Designing a minibinder against an Actinomycetospora GNAT family acetyltransferase

Target sequence: MEIALAAVRPDSPDGLAALRAYAGELARRWPDKAPAPTWTEEFLADDPLALTPPSGIFVVAKQGDRVVGGAGLRYEGADVPPGAGEIKRMWVDPEVRGQGLGTRLLAYLTDLAREAGLRRLVLDTADDLLEARALYAREGFVETEPYNANPYAHHWYTRDLW

Starting binder sequence: MSDAQERFAEEVIEALPETDGEVESEDGPLDRFLLEMFGEEAKTYAELREKLSELTEEQLTKLFAYVLRQMS

The predicted pose of the binder on its target:
């Protein structure tokens, strides 16, 4: 069954499904941390996320009715460099990994960024997200000096779009 | 707070500067988030560290969700 990509609102049913899966995957890295049982809903309730037009855009990947991936692009924010879009919330369902979906999501976001007139893509990530870092390296991102003061980031990447 | 919650709170403390000075919103997004969470109850890093050892369940929930959002 083919996987289809589409822009959605982060608070749509498909957007929430992707973000819930993203948050769940991150939380598994913290098995000994047991905050209140509503942390998922608190995570999902966050907007002022700039992943909604005109401040950004969110994309999901679906196989039939099943959301199997997501990624966002943020055009604005105090920590977003001028002329850049920041990639956020990249997630690919483990069951469909190895099919190039991460590459397709990045390509989709890259096209949207070029159409918006942005000059580069940026992102930050933690040390131990090795699979994501490998994807970014393969797709032409290069490590750069920090563009923000995020204490949970250990690597910063950039890619010129022109 | 449970042992796991205390360990999480300690990790947040370790992500802050080791100074005891005034916290400013320009110091960083975590610093700004904590200033907003505690309001007038904590304005210095020493006070922030003190409040982080006494988090309510609601504060723990918001802080954990925030940390996950920062890991991109």
């Amino acid at each position: 069954m083919e996987i289809a990509l589409a822009a959605v609102r982060p608070d749509s049913p498909d957007g929430l499904a992707a973000l819930r899966a993203y948050a769940g995957e991150l939380a598994r890295r913290w098995p000994d941390k047991a905050p209140a049982p509503t942390w998922t809903e608190e995570f999902l309730a966050d907007d002022p996320l700039a992943l909604t037009p005109p401040s950004g855009i969110f994309v999901v990947a679906k196989q039939g009715d099943r959301v199997v991936g997501g990624a966002g692009l943020r055009y604005e924010g105090a920590d977003v460099p001028p002329g850049a879009g920041e990639i956020k919330r990249m997630w690919v369902d483990p069951e469909v990994r190895g099919q190039g979906l991460g590459t397709r999501l990045l390509a989709y976001l890259t096209d949207l960024a070029r159409e918006a007139g942005l000059r580069r893509l940026v992102l930050d990530t933690a040390d131990d997200l090795l699979e994501a870092r490998a994807l970014y390296a393969r797709e032409g991102f290069v490590e750069t000096e920090p563009y923000n003061a995020n204490p949970y980031a250990h690597h910063w990447y950039t890619r010129d779009l022109w | 707070m449970s042992d796991a919650q205390e360990r999480f709170a300690e990790e947040v403390i370790e992500a802050l500067p080791e100074t005891d000075g005034e916290v400013e919103s320009e110091d960083g997004p975590l610093d700004r988030f904590l200033l907003e969470m505690f309001g007038e109850e904590a304005k210095t890093y020493a006070e922030l560290r003190e409040k982080l050892s006494e988090l309510t369940e609601e504060q723990l929930t918001k802080l954990f969700a925030y940390v996950l959002r920062q890991m991109s």

The site on this acetyltransferase combines a hydrophobic helical surface (L26, A27, W39, F43), a loop running from W30 to A36, and another loop carrying A149 to Y152. The target's charged E42, D46 and R89 also lie here. The 72-residue binder starts with helix 4 against the helical surface and helices 1 and 2 meeting the loops. All structures below are computed, and every reported gain or loss is an estimate rather than a measurement. Each round mutates the binder, starting from the best design so far.

Q: Should E to R at position 11 be avoided?

A: No, it boosts predicted binding. In helix 1, E11 forms a salt bridge with the target's K33. R11 pairs with the target's D32 instead and lies against W30 and P31, while the binder's R7 also reaches D32. Arginine probably suits this loop because it offers both a positive tip and a long stem for packing. R11 is kept.

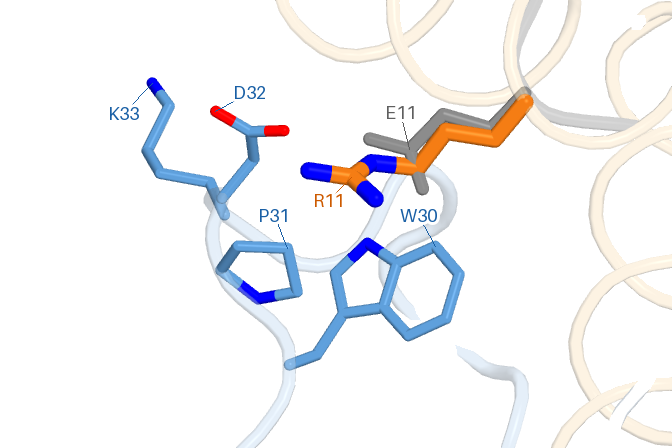
E to R at position 11 near the target's W30, P31, D32 and K33, with the old side chain gray, the new one orange and target residues blue. These views use one predicted model apiece and draw its polar contacts as dashes; some don't hold up in repeat predictions, and the text doesn't count them.

Q: Would the binder bind better or worse after F to M at position 8 and L to A at position 68?

A: Far worse, by prediction. The binder's F8 rests on the target's W30 and P35, and its L68, in helix 4, on L26, W39 and F43. The variant cannot be placed reliably on the target. Losing a ring and most of a leucine plausibly leaves hydrophobic space unfilled, though either mutation could be responsible. Both are dropped.

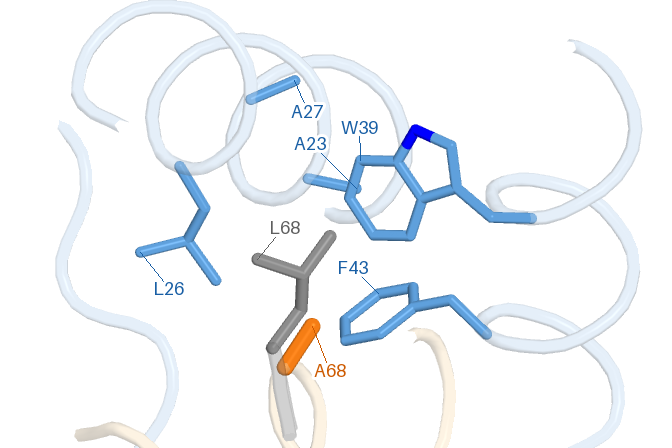
L to A at position 68, with the target's A23, L26, A27, W39 and F43.

Q: Is the variant with A to L at position 15 and L to I at position 68 a stronger binder than the best design so far?

A: Yes, it is predicted to be stronger. A15 touches the target's P151, and the longer L15 reaches Y152 too. I68 retains the leucine's partners and adds the target's A23 and A27. Both appear to fill nonpolar space more fully, but their contributions cannot be separated. Both carry forward.

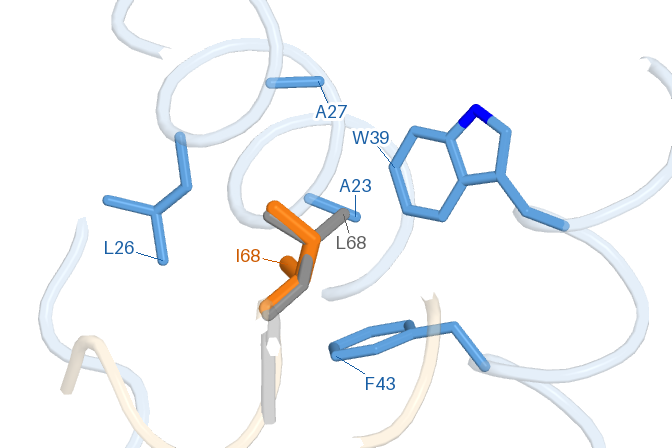
L to I at position 68, with the target's A23, L26, A27, W39 and F43.

Q: Consider L to E at position 30 with F to I at position 64. Does the pair raise, lower or preserve binding?

A: It lowers predicted binding sharply, leaving no dependable pose. The binder's L30, in helix 2, leans on the target's P151, while its F64 sits among W30, A34, P35 and W39. A charge against proline could be costly, as could removing a ring from between tryptophans. Neither mutation is kept.

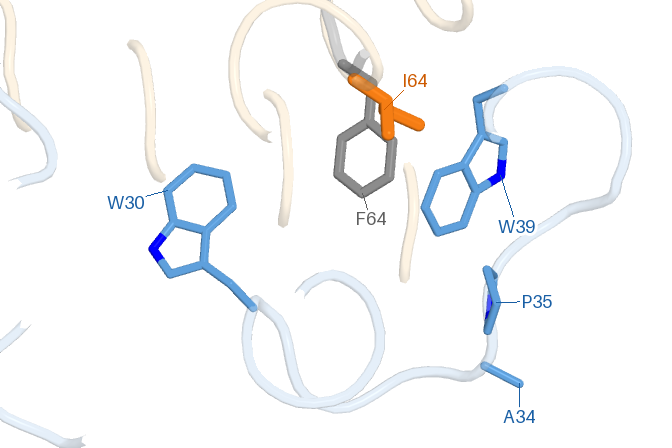
F to I at position 64, with the target's W30, A34, P35 and W39.

Q: Should Q to R at position 70 be avoided?

A: Yes, modelled binding drops. Q70, near the end of helix 4, touches the target's Y152 and hydrogen-bonds through its backbone to N150. R70 preserves these contacts, packs against N150 and adds a salt bridge to the target's D79. The contacts do not explain the decline, a reminder that an extra salt bridge need not help. Q70 stays.

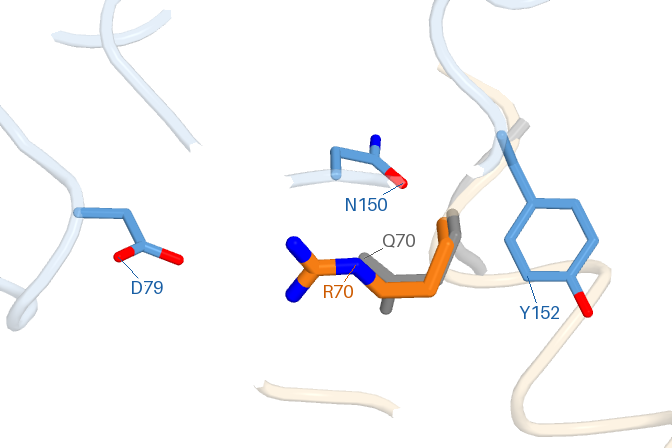
Q to R at position 70, with the target's D79, N150 and Y152.

Q: Would binding be better or worse after P to A at position 29 and R to Q at position 69?

A: Much worse, the prediction suggests, and the binder's placement becomes uncertain. Its P29 meets the target's A149 and N150. Its R69 lies against the target's F43 and R89, with a backbone hydrogen bond to the latter. Glutamine would remove the closeness of like charges there, but any relief seems outweighed by the loss of proline, arginine or both. The pair is discarded.

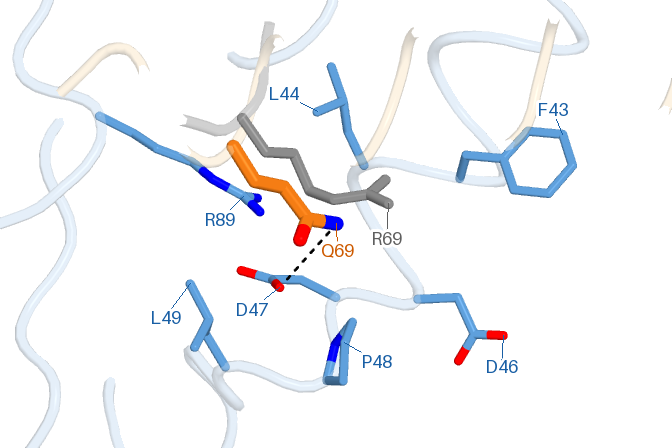
R to Q at position 69, with target residues including F43, D46 and R89.

Q: Is the variant with R to Y at position 7 a stronger binder?

A: No, it is computed to be far weaker, with no trustworthy pose. The binder's R7 touches the target's D32 and forms a salt bridge with it. Neutral tyrosine cannot supply that pairing, which may explain the loss. R7 remains.

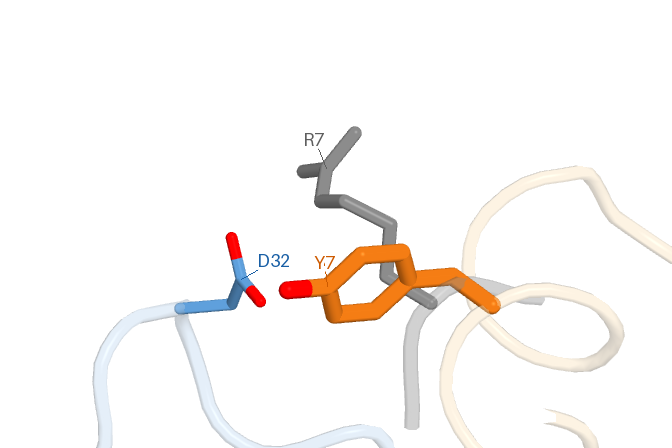
R to Y at position 7 beside the target's D32, with the variant laid onto the earlier design's pose.

Q: Consider R to V at position 11. What happens to binding?

A: Predicted binding falls steeply, and no convincing complex emerges. Valine has no charge for the target's D32 and probably too little reach for W30 and P31. Glutamate and arginine each find a charged partner in this loop, which valine cannot do. R11 is retained.

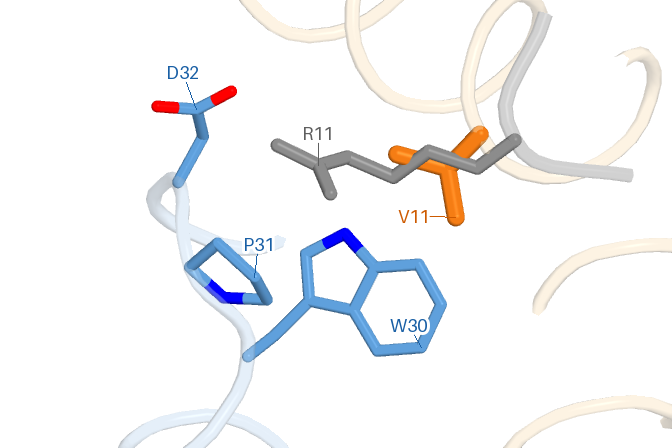
R to V at position 11, with the target's W30, P31 and D32.

Q: Should E to N at position 6 with I to V at position 68 be avoided?

A: Yes, expected binding drops greatly, and the pose is unresolved. The binder's E6 has no lasting contact with the target, whereas I68 fits among the target's A23, L26, A27, W39 and F43. The smaller valine is the likelier culprit, echoing alanine here, but neither is tested alone. Both mutations are set aside.

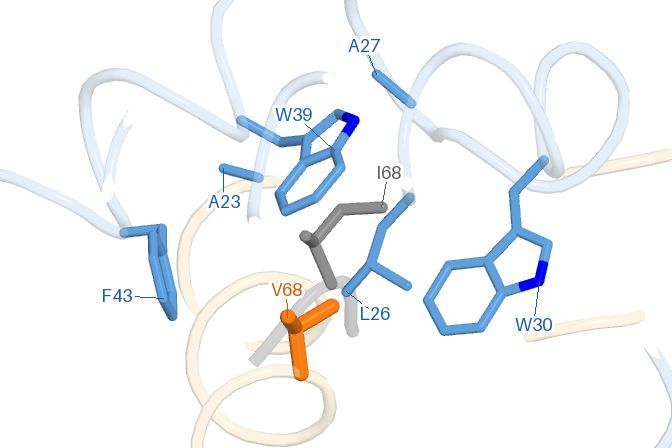
I to V at position 68, with the target's A23, L26, A27, W30, W39 and F43.

Q: Would the binder do better or worse after R to I at position 69?

A: Far worse, according to the prediction, which finds no secure placement. This time the binder's R69 changes alone, so the position itself matters. Short, branched isoleucine presumably cannot lie along the target's F43 and R89 as arginine does, and it has no polar tip. R69 stays.

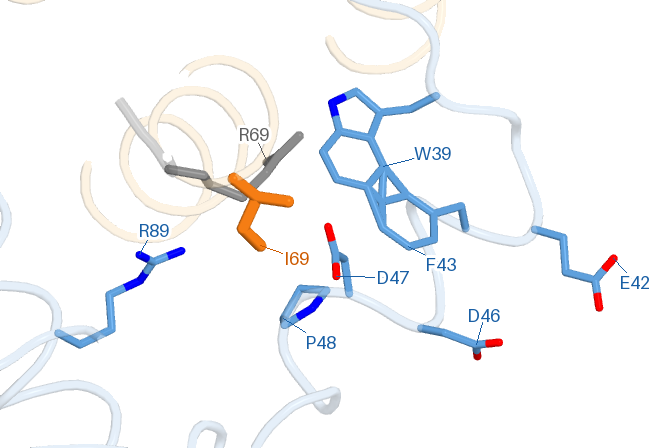
R to I at position 69, with target residues including E42, F43, D46 and R89.

Q: Does F to I at position 8 make a stronger binder?

A: No, a much weaker one is predicted, without a credible pose. Isoleucine is still hydrophobic, so the target's W30 and P35 seem to prefer a flat ring. That also fits the earlier loss involving methionine. F8 is left in place.

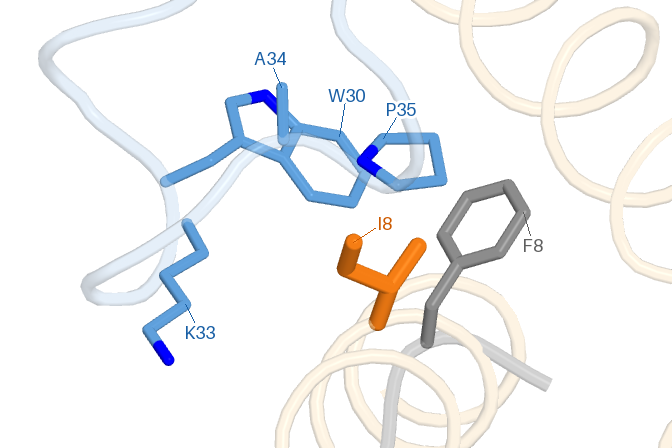
F to I at position 8, with the target's W30, K33, A34 and P35.

Q: Consider T to V at position 61 with Y to F at position 66. Does this raise, lower or preserve binding?

A: It raises predicted binding. Each mutation removes a hydroxyl from helix 4. T61 touches only the target's E42, while V61 also meets P35 and W39, plausible partners for a nonpolar side chain. Y66 has no persistent contact, and F66 just grazes the target's Y152. Elsewhere, the binder's F64 reaches A27 and its I68 reaches W30, while its Q5 leaves P35. The mutations share the credit, and both are adopted.

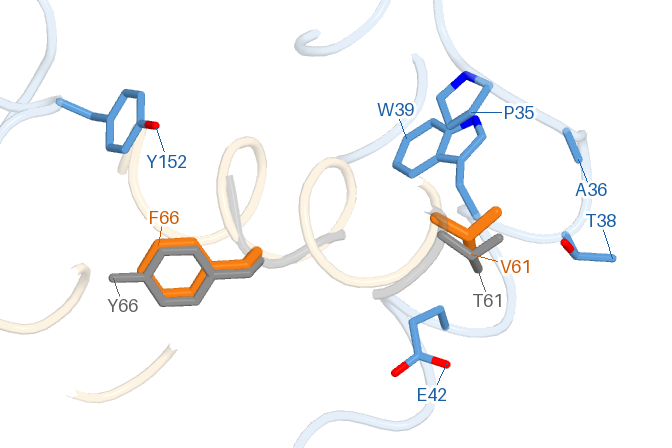
T to V at position 61 and Y to F at position 66, with target residues including P35, W39, E42 and Y152.

Q: Should F to E at position 66 be avoided?

A: Yes, computed binding plunges, and the binder has no well-defined position. The light touch of F66 on the target's Y152 hardly explains so large an effect. Perhaps a ring here, tyrosine or phenylalanine, supports the binder's own fold, or added negative charge is unwelcome. F66 stays.

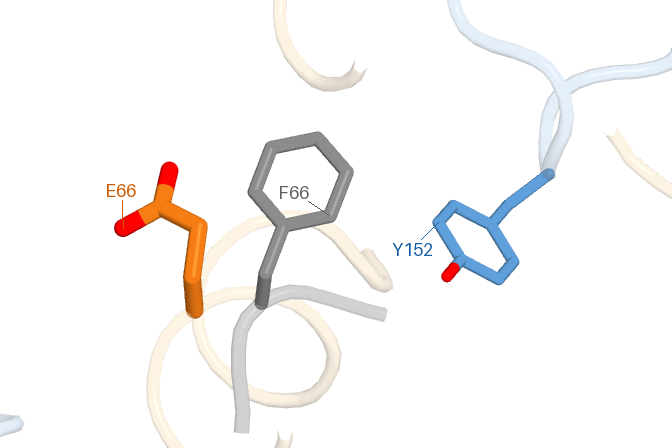
F to E at position 66, with the target's Y152.

Q: Would the binder bind better or worse after V to T at position 67?

A: Better, by prediction. The binder's V67 sits against the target's W30 and Y152. Threonine, similar in shape, keeps that packing and adds a hydrogen bond to Y152. Its hydroxyl likely helps because it has a partner. The binder's F8 and R11 also pick up contact with W30. T67 carries forward.

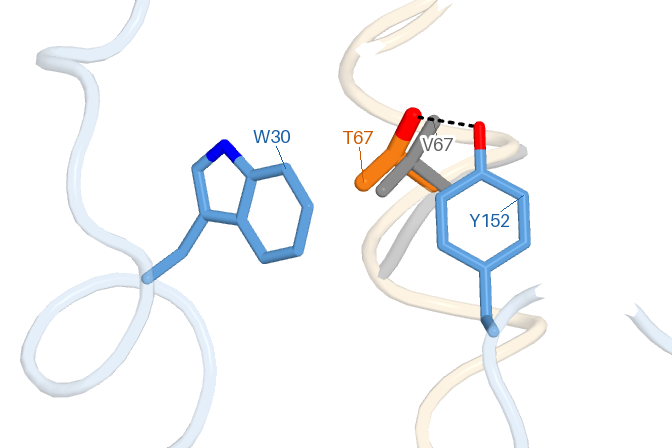
V to T at position 67, with the target's W30 and Y152.

Q: Is the variant with L to F at position 15 and V to R at position 61 a stronger binder?

A: No, it is predicted to be far weaker. F15 meets the target's P151 and Y152 just as leucine does. R61 still touches the target's W39 but loses valine's contact with E42, forming no salt bridge despite the opposite charge. The binder's F8, F64 and F66 also shed contacts. Extra bulk at either position may unseat the helices. Neither mutation is taken up.

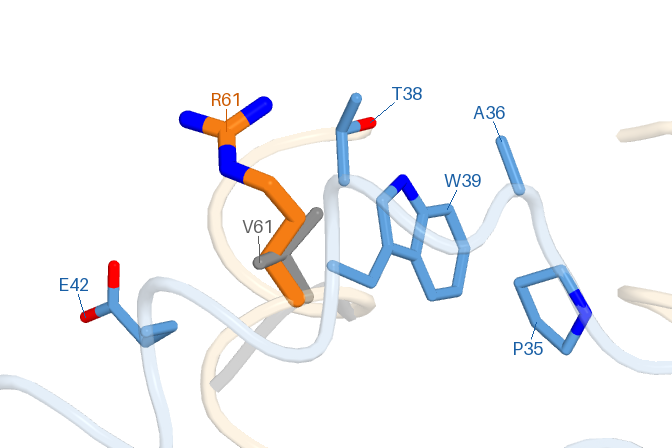
V to R at position 61, with the target's P35, A36, T38, W39 and E42.

Q: Consider R to Y at position 69. Does it raise, lower or preserve binding?

A: It greatly lowers expected binding, and the pose is left in doubt. In the best design so far, R69 still contacts the target's F43 and R89, and also forms a salt bridge with D46 and a hydrogen bond to the backbone of E42. Tyrosine offers bulk but no charge. Alongside the glutamine and isoleucine variants, this suggests a need for a long, positive side chain. R69 is kept.

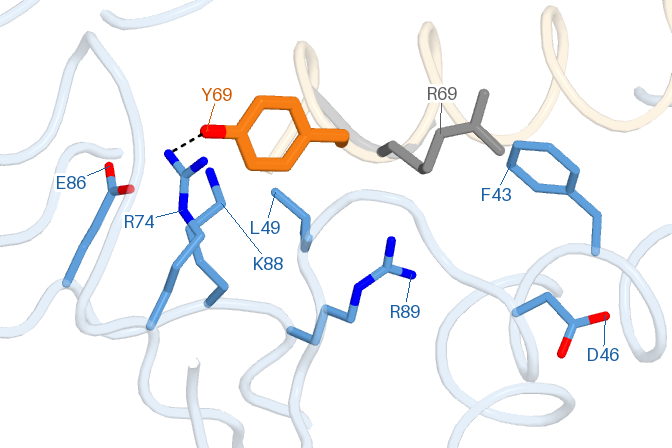
R to Y at position 69, with target residues including F43, D46 and R89.

The best design overall comes from round 14 and carries R11, L15, V61, F66, T67 and I68. It is predicted to bind far better than the start, with a confidently modelled interface.

Final binder sequence: MSDAQERFAERVIELLPETDGEVESEDGPLDRFLLEMFGEEAKTYAELREKLSELTEEQLVKLFAFTIRQMS

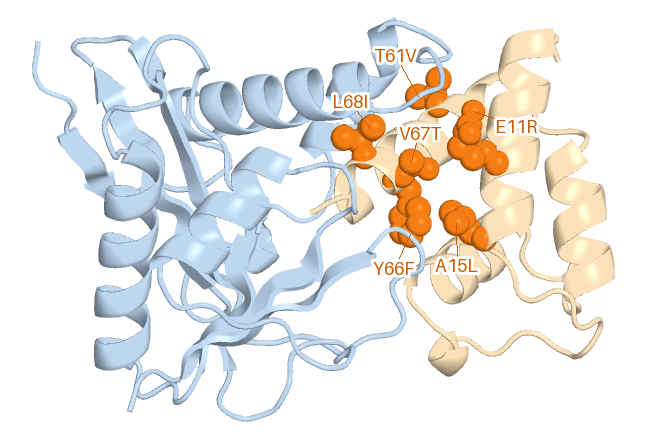
The final complex, with the target pale blue, the binder pale orange and side chains that differ from the start as orange spheres.

The predictions favor a hydrophobic core on binder helix 4, with F64 between the target's W30 and W39, I68 against L26 and F43, and compact V61 beside W39. Around the target's P151 and Y152 they favor the binder's L15 and L30, with T67 supplying a hydrogen bond and a ring retained at 66. Support for positions 15, 30, 61, 64 and 68 comes only from paired mutations.

Single mutations argue for the binder's aromatic F8 against the target's W30, R11 facing D32, and R69 reaching D46. R7 also seems worth keeping, although it has no steady target contact in the final model. The predictions disfavor replacing these arginines with neutral residues, shrinking the core side chains, and introducing glutamate at 66 or arginine at 70.